A phenylalanine, set next to a proline in a helix, stood out on the target surface, an oily spot among charged and polar neighbours. The target was a GTP-binding protein from Gammaproteobacteria, possibly a single domain of it, and the binder was a 113-residue nanobody.

Target sequence: MAKIPREYLQKRECLGGLVVLMDIRHPLKDLDQQMIEWAVSADLPVMLLLTKADKLSQSARSKQVKMVREAILPFQGDIQVEAFSAQNKIGIDKLAAKLDSWFAPLFV

Starting nanobody: EVQLVESGGGVVQPGGSLRLSCVASRIISSDNIMAWYRQTPGNQRDWLATIFGNGLTKYADSVKGRFTVSRDNAKNTVYLQMNSLRPEDTALYYCRDINNDYWGQGTLVTVSS

Modelled complex:
């Protein structure tokens, strides 16, 4: 896998945050972990979207969200974790609100 | 059901080393995220180290540079190598499978002259 250059991530002063998409059934693969680590080192807020959430029952979805939230605590950064499904509109409002929070200071 | 059993604790002098082992009773996925914690009487369990399925490791500031977590998937074992031990490292040490929220019973480490 190609590695995102650390210098590029650290020079994006106009970017409000990073959204990382990962399959809710197989979260936190090697590239996902690398992207989180780079974003946190650049003081960039991160939103992790656990995609295809409609493939799991509500209880299984909650379990996976909880597991990911606990697993990423050692990264220490500003990281929010949400279940997501564009097809069933799960998590769309939370994504929109997070994006608005990142860009609101730019439009004041 | 998986049981985790920690071993390797004991009494050691300051500056000494110990290697803790955590053996799972059944095969756990190599992708499971494993962690070490410790607890002193009257306190909450403190996170120490995490090892991810790909081998990425993370450490609490209090142990960074002194402790090393590793795993041997063929033996269903996670290790915590503890070097340069200090009296404040005295605690009951626990292994955890984060994916399933399984905990071991703990192994006692005492650092005393």
């Amino acid at each position: 896998m190609a590695k995102i250059p650390r210098e590029y991530l650290q020079k994006r002063e106009c970017l409000g945050g990073l959204v990382v998409l990962m399959d809710i059934r197989h979260p936190l693969k090697d590239l996902d972990q690398q992207m989180i680590e780079w974003a946190v080192s650049a003081d960039l807020p991160v939103m992790l979207l656990l995609t295809k959430a409609d493939k799991l029952s509500q209880s299984a979805r909650s379990k996976q969200v909880k597991m990911v939230r606990e697993a990423i605590l050692p990264f220490q950064g500003d990281i929010q974790v949400e279940a997501f499904s564009a097809q069933n509109k799960i998590g769309i409002d939370k994504l929109a609100a997070k994006l608005d929070s990142w860009f609101a200071p730019l439009f004041v | 059901e998986v049981q985790l059993v920690e071993s390797g604790g004991g009494v050691v002098q300051p500056g000494g080393s110990l290697r803790l082992s955590c053996v799972a009773s059944r095969i756990i996925s190599s992708d499971n995220i494993m962690a070490w914690y410790r607890q002193t009487p009257g306190n909450q369990r403190d996170w120490l180290a995490t090892i991810f399925g790909n081998g990425l490791t993370k450490y609490a500031d209090s142990v960074k540079g002194r402790f090393t977590v590793s795993r041997d998937n063929a033996k269903n074992t996670v290790y915590l190598q503890m070097n340069s031990l200090r009296p404040e490292d005295t605690a009951l040490y626990y292994c955890r499978d984060i994916n399933n929220d399984y905990w071991g019973q703990g192994t006692l480490v005492t650092v005393s002259s």

All structures and binding changes here came from computational prediction of the interface, and none was measured. Residues were numbered sequentially along each chain, without an antibody numbering scheme. A script chose the swaps, always in the binder, and each candidate was built on and compared with the incumbent, the best design up to that point.

In the starting model, binder W47, F52, L56 and K58 gathered around that phenylalanine and proline, target F75 and P74. Binder I33, N54 and R96 made the other main contacts.

## Candidate 1

F52I and N54R altered CDR2, and I98V altered CDR3. F52 had rested against target Q33 and F75, N54 had hydrogen-bonded to target D30 and Q33, and I98 had grazed target M67.

Predicted binding was sharply reduced. No reliable docking emerged, so new contacts could not be read. Losing an aromatic ring and a short hydrogen-bonding side chain together may have undermined the CDR2 surface.

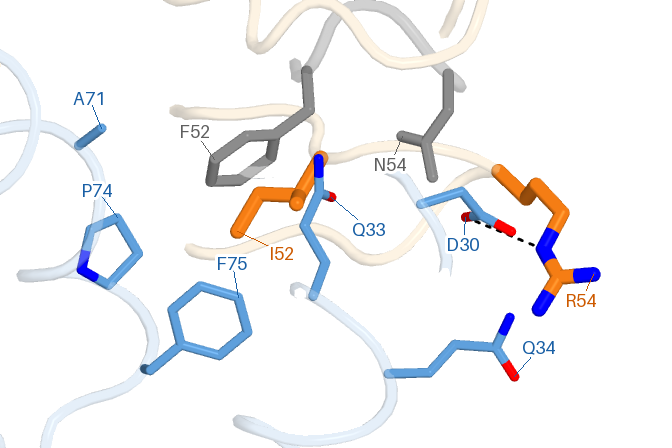
F52I and N54R near target D30, Q33 and F75, with old side chains in gray, new ones in orange and target residues in blue. The close-ups each come from a single predicted structure, whose polar contacts are dashed; the discussion ignores those that don't recur across predictions.

## Candidate 2

I33M in CDR1 came with L56S in CDR2. The isoleucine had leaned on target L28, and the leucine on target F75.

The modelled interaction got much weaker, and the binder's placement became uncertain. Serine offers little nonpolar surface and methionine is more flexible than isoleucine, so either hydrophobic contact could have suffered.

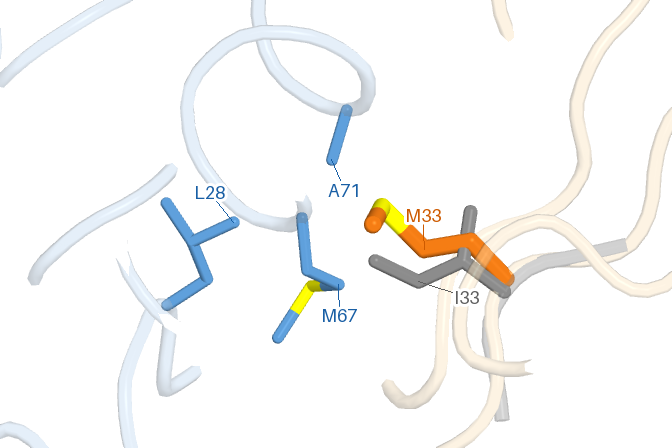
I33M laid onto the earlier design's pose, with target L28, M67 and A71.

## Candidate 3

K58I and R96E replaced two positive residues. K58 had formed a salt bridge with target E37 while lying against target P74 and F75, and R96 had paired with target E70.

Predicted affinity fell, with no trustworthy model of the complex. Neither ion pair could survive these swaps, and a glutamate at binder position 96 would probably repel target E70.

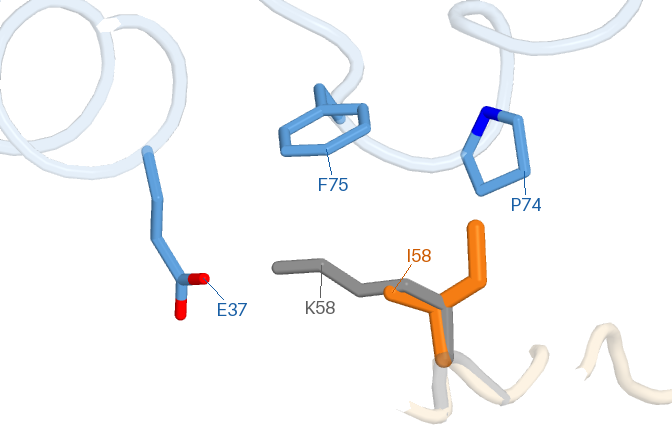
K58I laid onto the earlier design's pose, with target E37, P74 and F75.

## Candidate 4

I33A and R96S shortened the side chains that had met target L28 and E70, respectively.

This candidate was expected to be a far weaker binder, and its orientation was unresolved. Alanine probably could not reach the target's leucine, and serine has no charge to offer the glutamate.

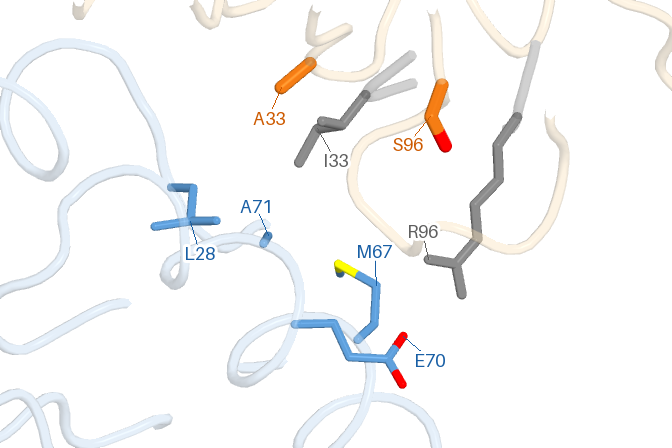
I33A and R96S with target L28, M67, E70 and A71.

## Candidate 5

F52L, L56Y and K58R reworked three residues that had all touched target F75. F52 had also met target Q33, and K58 had reached target E37 and P74.

Predicted affinity dropped steeply, leaving no dependable geometry. Charge and broadly hydrophobic character were retained, which suggested that side-chain shape mattered around the target's ring.

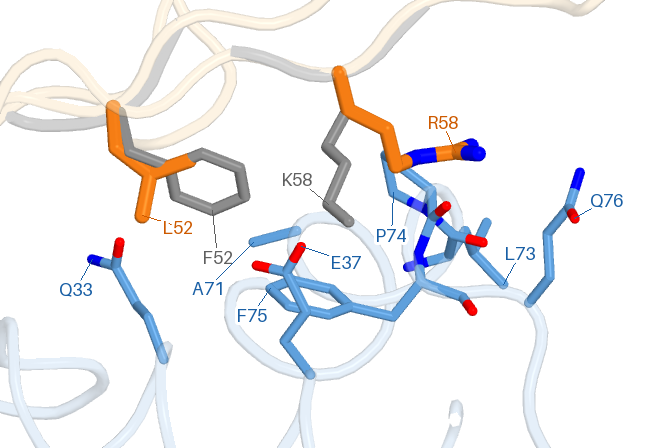
K58R and F52L laid onto the earlier design's pose, with target Q33, E37, P74 and F75.

## Candidate 6

T50I changed a CDR2 residue that had only brushed target P74. R96P changed the salt-bridge partner of target E70.

The pair was expected to reduce affinity greatly, and the model did not settle on a binding mode. Proline removes the charge and constrains the backbone, making it a plausible culprit, though T50I was never tested separately.

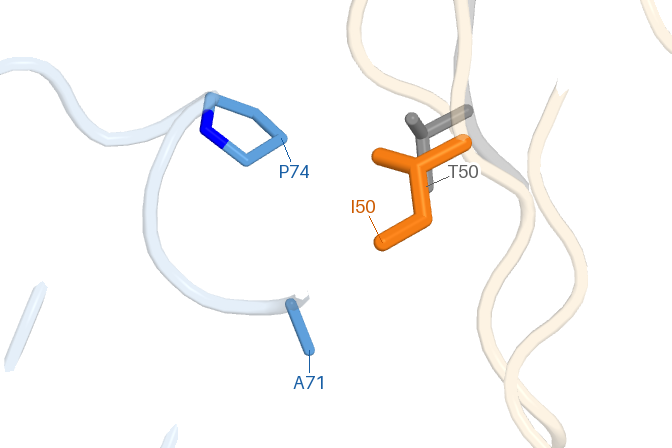
T50I with target A71 and P74.

## Candidate 7

I33F, N54F and K58R each enlarged an interface residue. I33 had contacted target L28, N54 had bonded to target D30 and Q33, and K58 had spanned target E37, P74 and F75.

The modelled interaction became far weaker, without a credible placement. The added bulk may have crowded the site, and phenylalanine could not supply the asparagine's hydrogen bonds.

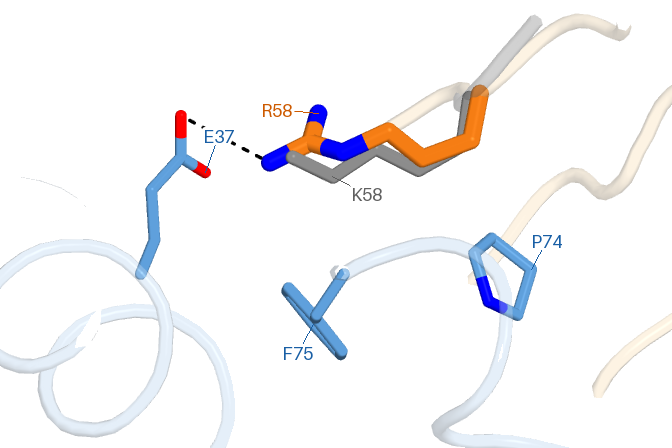
K58R with target E37, P74 and F75.

## Candidate 8

K58N was combined with I98F. The lysine had engaged target E37, P74 and F75, whereas the isoleucine had made only slight contact with target M67.

Predicted binding was heavily reduced, and the arrangement of the complex was unclear. Asparagine lacks both the charge and the long nonpolar stem of lysine, so that swap may have outweighed whatever the new ring offered.

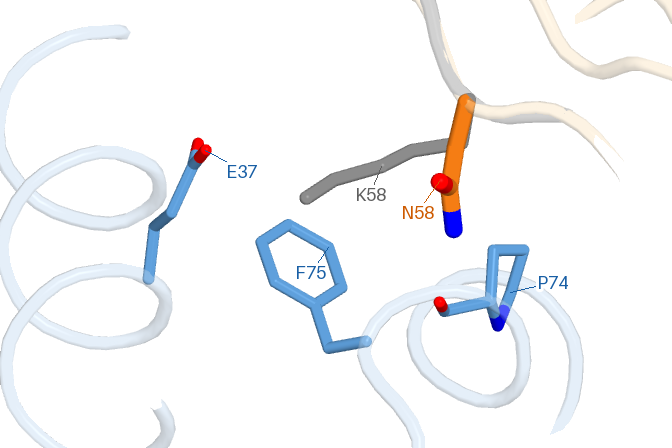
K58N laid onto the earlier design's pose, with target E37, P74 and F75.

## Candidate 9

L56M exchanged one hydrophobic residue for another beside target F75, while R96S replaced the arginine facing target E70.

Predicted affinity fell a long way, and no docking could be trusted. R96S had now appeared in two such candidates with different partners, which cast suspicion on the missing salt bridge without isolating it.

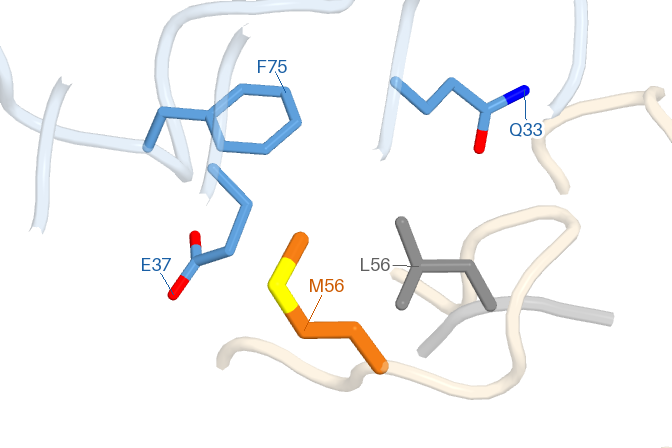
L56M with target Q33, E37 and F75.

## Candidate 10

T50L, F52L and N99Q came together. F52 had sat against target Q33 and F75, while T50 and N99 had only skimmed target P74 and M67, respectively.

The result was expected to be a much weaker binder, with its position on the target undetermined. F52 had made the most substantial contacts of the three, so losing its flat ring seemed the likeliest cause.

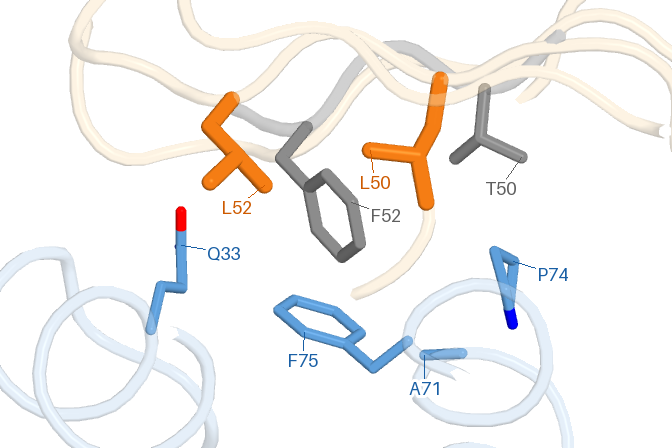
F52L and T50L with target Q33, A71, P74 and F75.

## Candidate 11

I33L moved the branch point of the side chain touching target L28. R96F put an aromatic ring in place of the arginine paired with target E70.

The modelled interaction weakened greatly and yielded no usable contacts. A ring presumably could not stand in for an ion pair, although the subtler change at binder position 33 may also have counted.

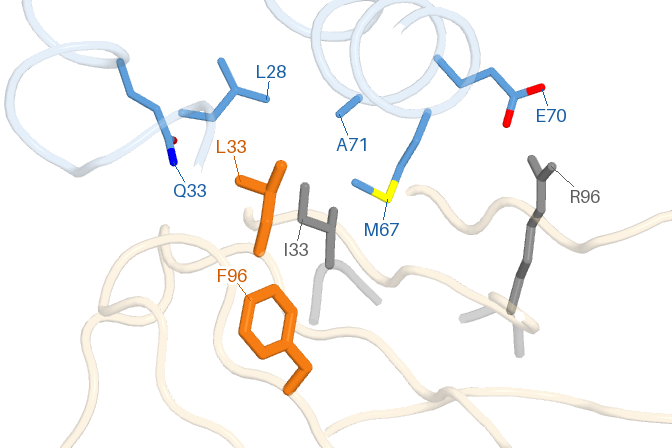
I33L and R96F with target L28, Q33, M67, E70 and A71.

## Candidate 12

G53S and N54Y changed adjacent CDR2 residues. G53 had made no consistent contact, and N54 had hydrogen-bonded to target D30 and Q33.

Predicted affinity rose dramatically, and this candidate became the incumbent. S53 now hydrogen-bonded to target D30 and Q33, and its backbone also bonded to Q33. Y54 only grazed target D30, while the unchanged binder D31 gained a hydrogen bond to that residue's backbone.

The polar role had in effect moved one position along the loop. That might explain why a large residue was accepted at binder position 54 here, when the arginine and phenylalanine candidates had lacked the serine. Neither swap was tested alone.

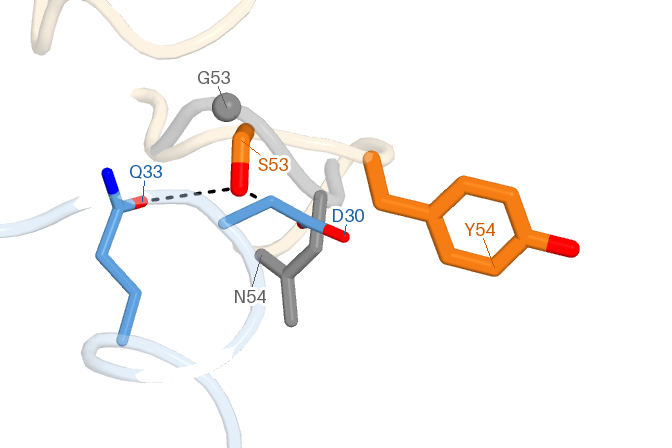
N54Y and G53S with target D30 and Q33, the old binder laid onto the new pose.

## Candidate 13

I98F and D101N were both in CDR3. In the new incumbent, I98 lay against target M67 and A71, and D101 had no persistent partner.

Predicted binding was improved, and both swaps were carried forward. F98 covered target M67, E70 and A71, while N101 hydrogen-bonded to target Q64 and touched M67. Binder D31 lost its contacts with target K29 and D30.

A broad ring and a neutral amide probably suited this partly nonpolar helix face. I98F had also been in candidate 8, so its earlier showing may have reflected the accompanying K58N or the different background.

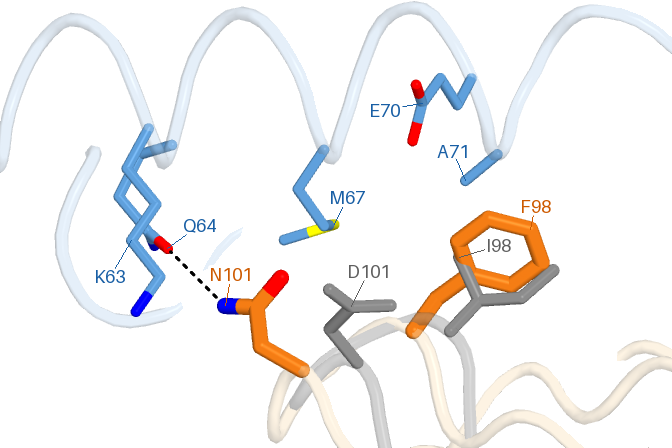
I98F and D101N with target Q64, M67, E70 and A71.

## Candidate 14

I33V, F52W and F98N resized three contact residues. I33 had met target L28 and Q33, F52 target Q33 and F75, and F98 target M67, E70 and A71.

The swaps were expected to reduce affinity severely, and no convincing complex formed in the model. Valine and asparagine would give up nonpolar surface, while tryptophan may have been too large for its space.

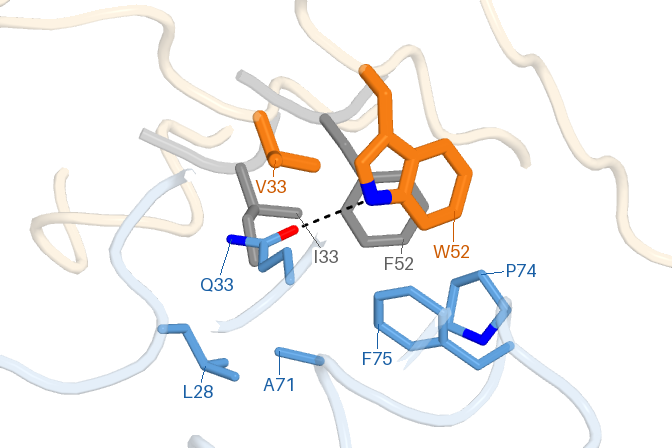
F52W and I33V with target L28, Q33, P74 and F75.

## Candidate 15

I33A trimmed the side chain resting on target L28 and Q33. N99E introduced a charge at a residue that had lightly touched target P27 and L28.

Predicted binding was greatly reduced, and the docking was again uncertain. As in candidate 4, alanine may have left a gap, and an acid beside this nonpolar stretch of loop could have added to the cost.

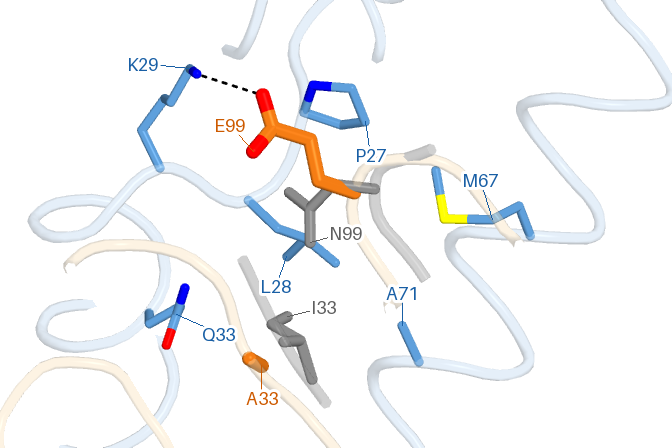
I33A and N99E with target P27, L28, K29 and Q33.

## Candidate 16

N32G in CDR1 accompanied L56R and K58L in CDR2. N32 had no regular contact, L56 by now lay against target E37, and K58 paired with that glutamate while touching target P74 and F75.

The modelled interaction got stronger, and all three swaps entered the incumbent. R56 took over the salt bridge to target E37, and L58 kept the contacts with target P74 and F75. G32 stayed out of contact, but binder D31 formed a salt bridge with target K29 and regained its bond to the backbone of target D30.

The lysine's two jobs had apparently been divided between better-suited residues. The earlier isoleucine and asparagine at binder position 58 had come without a replacement charge. Glycine may also have let CDR1 adjust, though its share was unknown.

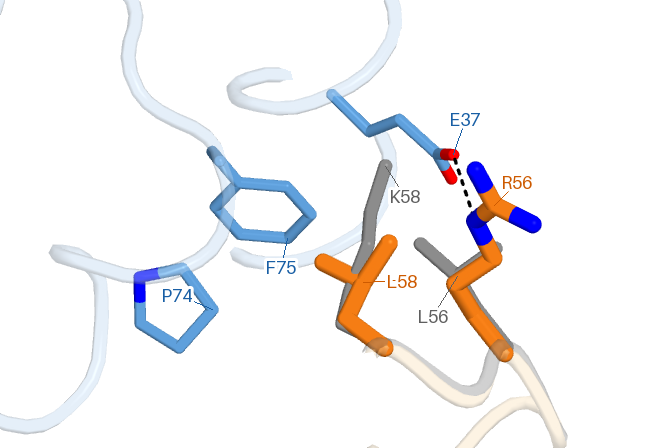
K58L and L56R with target E37, P74 and F75.

## Candidate 17

M34N changed a CDR1 residue with no lasting target contact. N99Q lengthened the amide that had brushed target P27 and L28.

Predicted binding was essentially unchanged, so neither swap was kept. N34 made no steady contact, and Q99 hydrogen-bonded to the backbone of target L28. The new bond may merely have replaced one to water, or been offset by M34N.

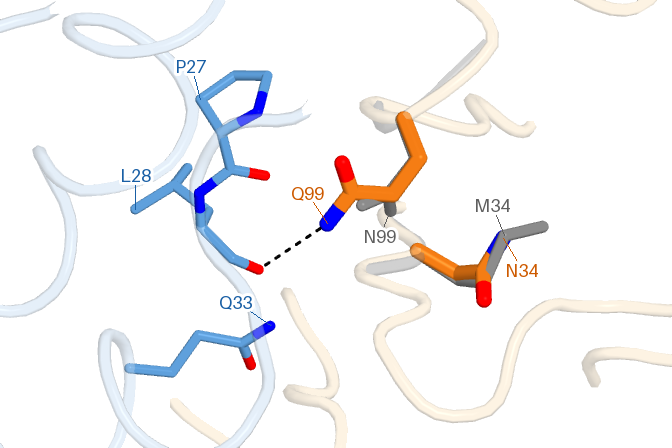
N99Q and M34N with target P27, L28 and Q33.

## Candidate 18

S30A removed a hydroxyl from a binder residue in marginal contact with target D30. Y54Q replaced the tyrosine, which in this incumbent lay along target Q33, Q34 and E37 and hydrogen-bonded to E37.

Predicted affinity fell sharply, no reliable placement remained, and the incumbent stood. Glutamine can form hydrogen bonds but lacks the ring's broad face, so Y54Q seemed the more likely cause.

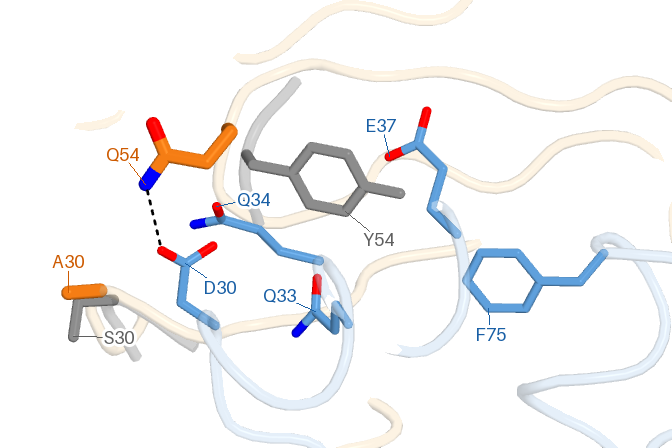
Y54Q and S30A with target D30, Q33, Q34 and E37.

## The final design and its target

Candidate 16 was the best overall, carrying N32G, G53S, N54Y, L56R, K58L, I98F and D101N. It was expected to be a far stronger binder than the starting nanobody, and its interface was modelled with confidence.

Final nanobody: EVQLVESGGGVVQPGGSLRLSCVASRIISSDGIMAWYRQTPGNQRDWLATIFSYGRTLYADSVKGRFTVSRDNAKNTVYLQMNSLRPEDTALYYCRDFNNNYWGQGTLVTVSS

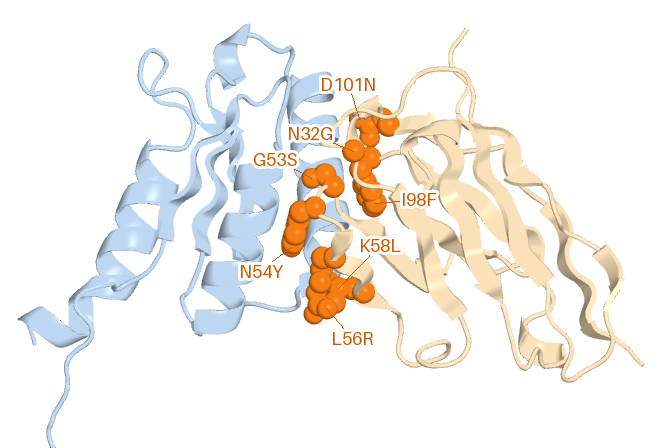
The final complex, with the target in pale blue, the binder in pale orange and side chains that differ from the start as orange spheres.

The predictions favored nonpolar cover for target P74 and F75, supplied by binder F52, L58 and the never-varied framework residue W47. They also favored binder I33 against target L28 and an aromatic ring at binder position 98 over target M67 and A71.

Around those patches, the preferred side chains matched the target's polar groups. Binder R56 and R96 paired with target E37 and E70, and binder D31 with target K29. A small hydroxyl at binder position 53 served target D30 and Q33, a tyrosine at 54 lay along the helix to target E37, and a neutral amide at 101 met target Q64.

Because swaps always came in groups, the warnings were inferences. Every candidate that replaced binder I33, F52 or R96 had lower predicted affinity, even when the replacement was chemically similar. The predictions also argued against giving up the rings at binder positions 54 and 98, or removing the positive charge near target E37 without supplying another.